Design review: a minibinder for a plant AB hydrolase-1 domain-containing protein

The starting design is an 86-residue helical minibinder that sits across a largely nonpolar, helical patch on an AB hydrolase-1 domain-containing protein from a flowering plant (Magnoliopsida). All structures and changes in binding described here come from computation, not experiment.

Target sequence: MAARFLPLPHPPQPQPFSLSTCRRSSKKTKLPVPLPPAAAAAYELREGQSRHFHQLPSSGLALEVISHMAETTAASSKPPALVMVHGSFHAAWCWAEHWLPFFARAGFDCYALSLLAQGESDVPPGAVAGTLETHTSDIANFIREEISSPPVLIGHSFGGLIVQSYISNMRNKRSSDDRPSSADSLHPELAGAVLVCSVPPNGNSGLVWRYLLTKPVAAFKVTMSLAAKAFANSLSLCKETFFSPEMEDHLVLRYQELMKESSKLPLFDLKKLNASLPVPSIPRNSVDLLIMGASNDFIVDAEGLTETAKFYQVEPVCVEGLAHDLMLDYGWEKGAQIILSWLNNLHKDRAA

Starting binder sequence: NLEEYREIPERILKPFLELLEEFVERYKRGEDFTDDEIESAVKKVRDFFDNLDYSSLANDPDFVKAFREALADSAYEELLDYLDTF

Co-folded model of the target and the binder:
């Protein structure tokens, strides 16, 4: 914690104070003696949501999980659970805002994860939160231990790249290898996967080259916004970076504040990440895959969406009028409705 | 002339890197930025490219080659690191 001011050890009547320790849930306790706050309060859960912490056996560290269980009983068969993975500067809260309640009302059990060093998840030692492999393995461990049937895995931005890593080493139904060592090395089966404004399979290096060459002012803005975290200091830059022009300023301010507090370490060492890319290709149709982008995405543009779609040989869906933070933008329901329609059609893709 | 085309990318890349580096180093020191500082930096970059016929240069294969070669120079390794945050 960079600002290591100890609170005065006494009190009048307080708000809850936070320790930089591993709290499992943000309890709203009414203390009689206030201490100066040491850290920001955890994201306030919406009605119907709960928070728990998933212990990772390999590291002993815990992931924050925000869940929103289905509000209705589905038809005769239970739909797959939805597992959602955020990107840089975000955490589980970005799903909890709108999409978790939306899909829970539609009958889906929903889980939003915070990666290590993000949100309320534990902070590993070192300068970065992990690698593509370790983040992917953490998601796989959560699914293996907490999800009873193959889920749909949804990833935004760098969370989309984690989903791509997941499906590149996923158990499939045609595997005849029943030996535990072979089966245990593969990630659990998915009912499907969704990429939302995802980093392309080869990373952003191709996007960056095109931006620098063809729209250098945009390249400067995006790079300053992300590398110097300048979006945290400018409402207009935050809006331009993540949201559509239609987004109301008070909502941009709210999400800017949440993003300021979401990341305690960078997700990756980006040099090491880029050296490990592209993610391996997968057999055509080995997973039901939805690829979504947004027409006003300032970070991952239309050519980036096309690059991902071409790699997987899947027609993309581009949501008109929305931006990078498609799940938070003024029209967040548009993306949710597209995913819902796709989810309802999954059973129609039965093998012949 | 590739040597002339190499000079133009360096005239672009150097001030671009210097502006980014200033913001990144201030961020590392825990400094906040104002909207006016951000807008001023953006304006400097815009004015620089407006003073060049950059759109014509960006469509020239010889310029694109010279630009890639200039960017691969070790003097711009930090710029590539910043761009990787994309």

The binder's first two helices close around target F220, using F16, L19, L20, A41, V42 and V45. Its third and fourth helices cover target W209, L212 and L213. The loop carrying binder F33 lies near target N233, and the fifth helix reaches target L270, K271 and N274. Each step is compared with the incumbent, the best design so far, and every swap is in the binder.

Step 1. D32Y replaces a loop aspartate that only grazes target N233. Predicted binding is essentially unchanged, and the starting design remains the incumbent. The tyrosine does pack against N233, but covering a polar residue at the edge of the site probably offers little.

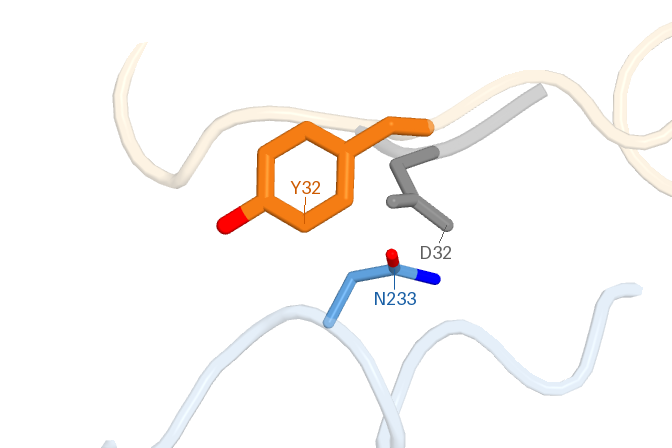
D32Y beside target N233, with the old side chain in gray, the new one in orange and target residues in blue. Each close-up shows one of several predicted models, with close polar atoms joined by dashes; the description keeps to bonds found in a majority of the models.

Step 2. A41Y puts a large aromatic ring in the second helix, where the alanine's methyl group rests on target F220. The swap is predicted to destabilize the complex severely and is dropped. No reliable pose emerges, so the new contacts are unknown. Most likely there is no room for a ring so close to F220.

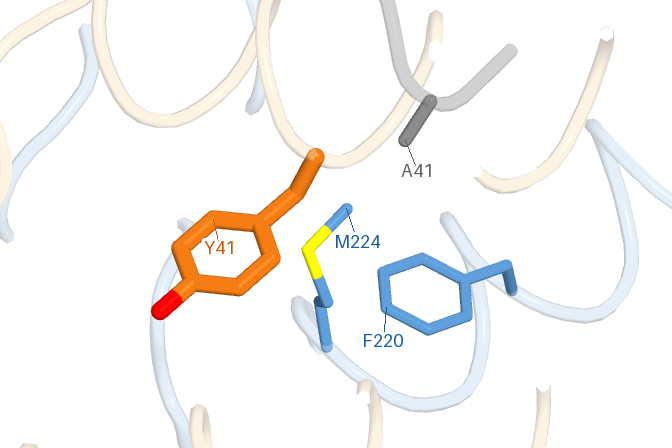
A41Y with target F220 and M224.

Step 3. A41N gives the same position against target F220 a modestly sized polar side chain. Predicted affinity is far lower, and the alanine stays. Again the binder cannot be placed with confidence. Taken with the tyrosine, this suggests a tight, nonpolar spot that accepts neither extra bulk nor a buried polar group.

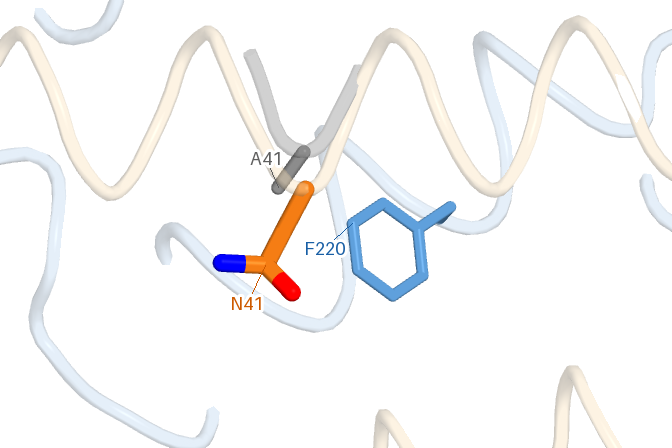
A41N with target F220.

Step 4. Y54F removes the hydroxyl from a third-helix tyrosine that hydrogen-bonds to the backbone of target L212 and L213 and packs on L213 and P216. The variant is about level by the score, so the incumbent holds. The phenylalanine loses the hydrogen bonds but packs on L212, L213 and P216. Ring packing may be what matters here, since a hydroxyl must give up water to bond with the target.

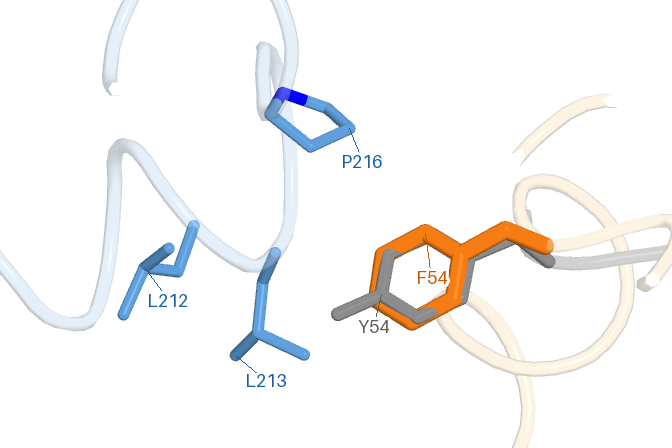
Y54F with target L212, L213 and P216.

Step 5. F16L shrinks a first-helix residue that lies against target L212, A219 and F220. The result is a much poorer predicted binder and is discarded. With no trustworthy pose, the cause can only be inferred. Leucine is still hydrophobic, but it probably lacks the reach and flat face needed to fill the space between L212 and F220.

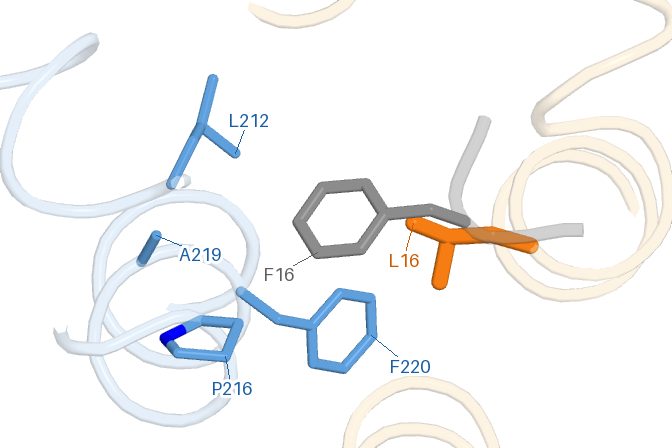
F16L with target L212, P216, A219 and F220.

Step 6. F33I is paired with Y54F. Binder F33 packs on target A228, A230 and N233 and makes a backbone hydrogen bond to N233, while Y54 bonds to the backbone of target L212 and L213. Predicted affinity hardly moves, and neither swap is kept. I33 merely brushes A228 and N233, and F54 packs on L213 and P216. Losing so much loop contact without a penalty suggests that this edge contributes little.

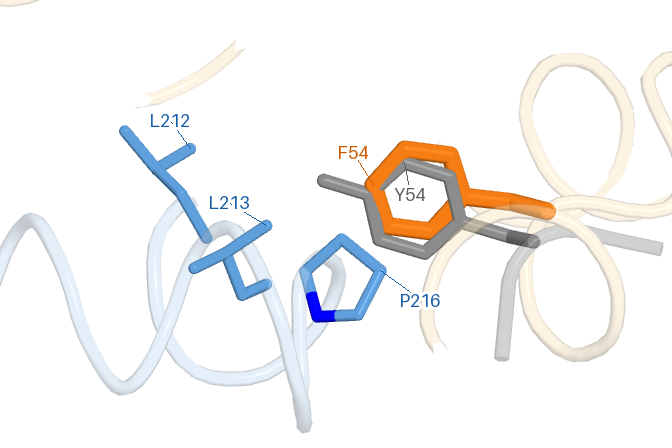
Y54F with target L212, L213 and P216.

Step 7. L20F and D32S come together. Binder L20, in the first helix, packs on target F220, T223 and M224, while D32 skims N233. Predicted binding is weaker, and the pair is set aside. F20 keeps F220 and T223 but loses M224, and nearby binder F16 shifts from target A219 toward P216. S32 remains marginal. Crowding by the new ring is a plausible cause, though neither swap is tested alone.

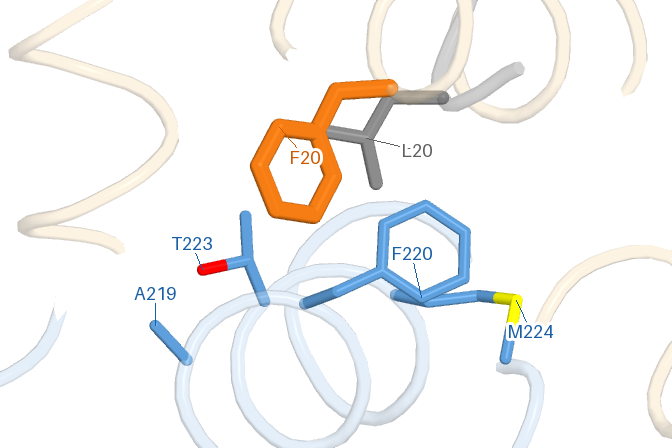
L20F with target A219, F220, T223 and M224.

Step 8. F33Y adds a hydroxyl to the loop ring that rests on target A228, A230 and N233. The variant is neither a better nor a poorer predicted binder, and it is not adopted. Y33 keeps the old contacts and adds hydrogen bonds to the backbone of A228 and A230. These may simply replace bonds that the backbone would otherwise make with water.

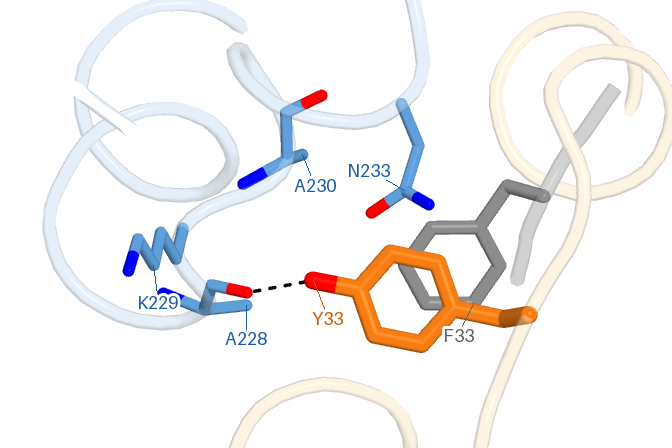
F33Y with target A228, K229, A230 and N233.

Step 9. T85M lengthens a fifth-helix residue that touches target A227 and L270. The predicted stability of the complex stays about the same, so the threonine remains. M85 keeps A227 but loses L270, while binder F86 gains target L226 and leaves V208 and Y211. The end of the chain seems to trade one packing arrangement for a comparable one.

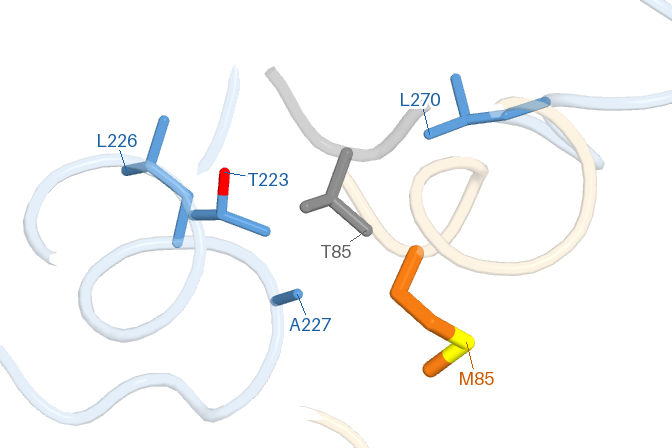
T85M with target T223, L226, A227 and L270.

Step 10. D32I and F33I place adjacent isoleucines in the loop, where D32 grazes target N233 and F33 covers A228, A230 and N233. Predicted binding is comparable, and the starting design is still the incumbent. Both new side chains make only glancing contact, which again points to a tolerant loop.

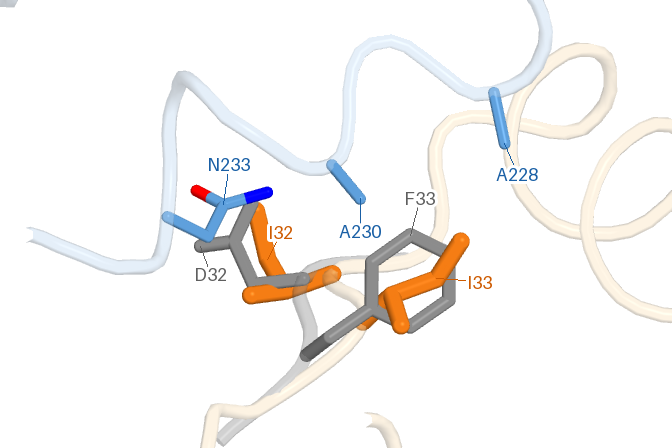
D32I and F33I with target A228, A230 and N233.

Step 11. D35E is combined with L83M. Binder D35, in the second helix, packs on and hydrogen-bonds to target S234, while L83, in the fifth, packs on V208, L212 and T223. The pair is predicted to stabilize the complex, and this design becomes the incumbent. The longer E35 reaches S236 as well as S234, and M83 adds A219 to the leucine's contacts. Binder F86 gives up its packing on V208 and its backbone hydrogen bond to N204. A flexible methionine may fill the nonpolar hollow better, and glutamate may suit the serines, but the credit cannot be divided.

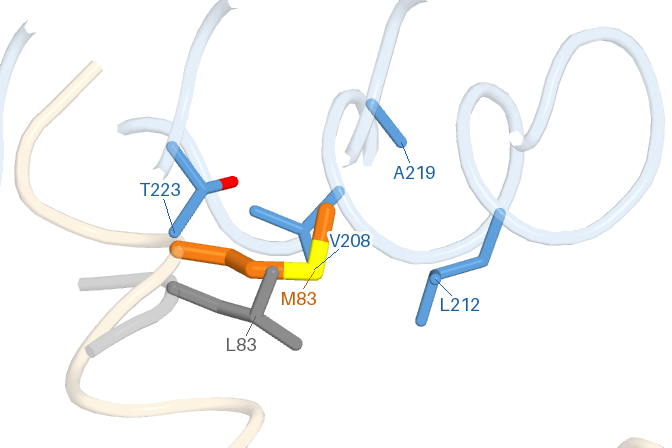
L83M with target V208, L212, A219 and T223.

Step 12. F67Y adds a hydroxyl to a fourth-helix ring that, in the incumbent, packs on target L212 and L213. Predicted affinity is higher, so Y67 joins E35 and M83 in the new incumbent. The tyrosine packs on W209 and L213, no longer on L212, and binder F63 loses its contact with L213. A better fit against the tryptophan may be responsible. The hydroxyl makes no hydrogen bond to the target in this model, so the contacts explain the gain only in part.

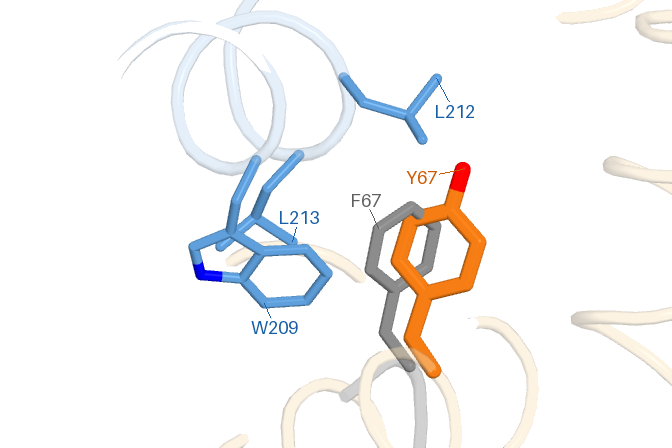
F67Y with target W209, L212 and L213.

Step 13. I38L and Y54F are made together. Binder I38, in the second helix, packs on target M224, A230 and N233, while Y54 bonds to the backbone of L212 and L213. The variant is inferior by the score and is not carried forward. L38 keeps the same partners, and F54 packs without the hydrogen bonds. Elsewhere, binder F16 loses target A219, binder V64 loses W209, and binder D81 loses its salt bridge to K271. Y54F was neutral earlier, which casts suspicion on leucine's different shape, but the background has since changed.

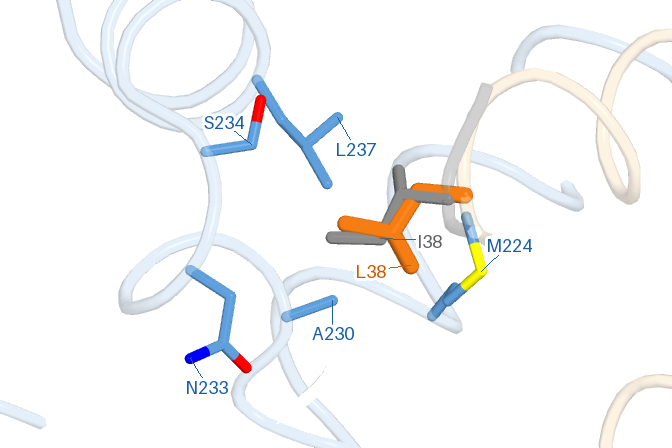
I38L with target M224, A230, N233, S234 and L237.

Step 14. Y54F now accompanies L71F. Binder Y54 bonds to the backbone of target L212 and L213, and L71, in the fourth helix, packs on W209 and L212. Predicted binding is weaker, and the incumbent stands. F54 lies on L213 and P216, and F71 keeps the leucine's partners, but binder V64 and Y67 both lose W209. The larger ring may push its neighbors off the tryptophan, although a cost from Y54F cannot be excluded.

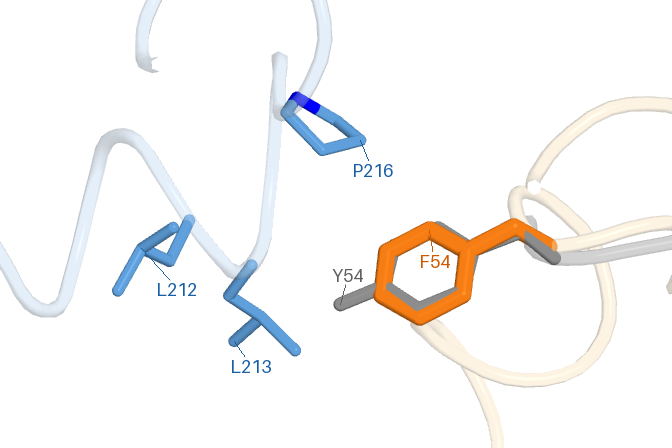
Y54F with target L212, L213 and P216.

Step 15. F33I is made alone, removing the ring that covers target A228, A230 and N233. Predicted affinity shows no real change, and the phenylalanine is retained. I33 keeps only the backbone hydrogen bond to N233, so the ring's packing appears dispensable.

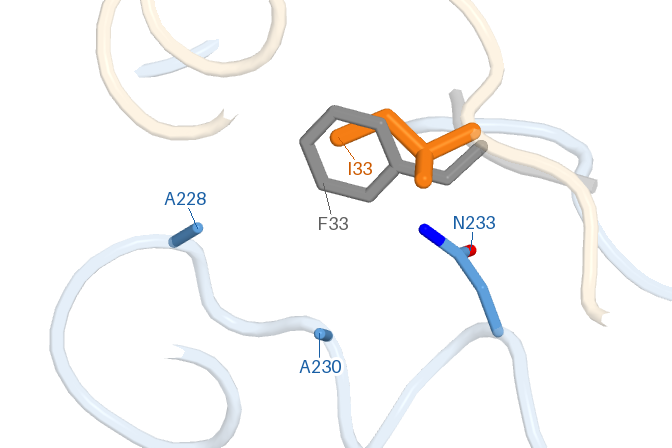
F33I with target A228, A230 and N233.

Step 16. F49W enlarges a second-helix ring that rests on target P216. This makes a poorer predicted binder, and the swap is rejected. W49 still packs only on P216, while binder V64 loses target W209. Binder Y67 gains a hydrogen bond to the L212 backbone, as it does in steps 13 and 14, without rescuing any of them. The indole may disturb neighboring helices while finding no new partner.

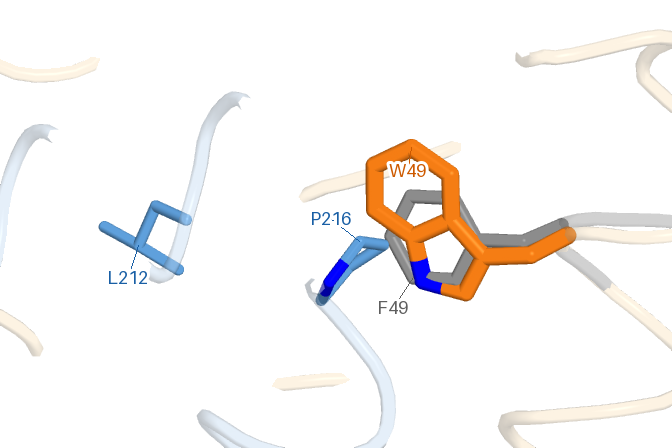
F49W with target L212 and P216.

The best design overall is the one from step 12, carrying D35E, F67Y and L83M. It is a better predicted binder than the start, and its interface is modelled with confidence. In the final model E35 bonds only to S234, so the S236 contact is uncertain.

Final binder sequence: NLEEYREIPERILKPFLELLEEFVERYKRGEDFTEDEIESAVKKVRDFFDNLDYSSLANDPDFVKAYREALADSAYEELLDYMDTF

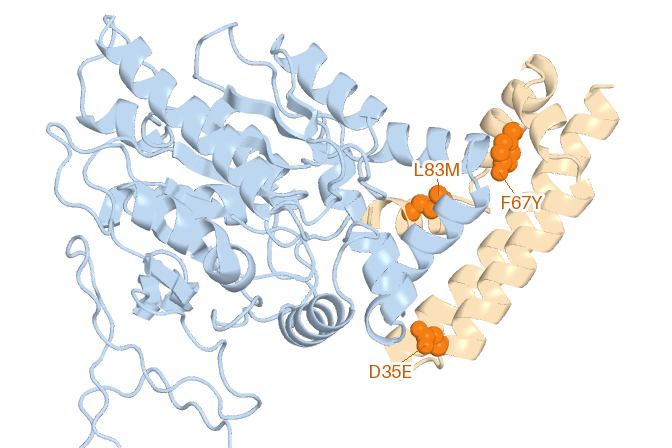
The final complex, with the target in pale blue, the binder in pale orange and the side chains that differ from the start as orange spheres.

The predictions favor close, nonpolar packing around target F220 and along W209, L212 and L213. Binder position 16 needs its aromatic ring and position 41 its small alanine, since the swaps there carry the largest predicted losses. Tyrosine is favored at 67, against W209, and methionine at 83 is favored together with glutamate at 35. Position 54 accepts tyrosine or phenylalanine in the starting background, but tyrosine is the safer choice alongside Y67.

The predictions argue against extra bulk near the core. Keep phenylalanine at 49 and, on evidence from paired swaps only, leucine at 20 and 71 and isoleucine at 38. Positions 32, 33 and 85 tolerate change, but added contacts or hydrogen bonds at the loop bring no predicted gain.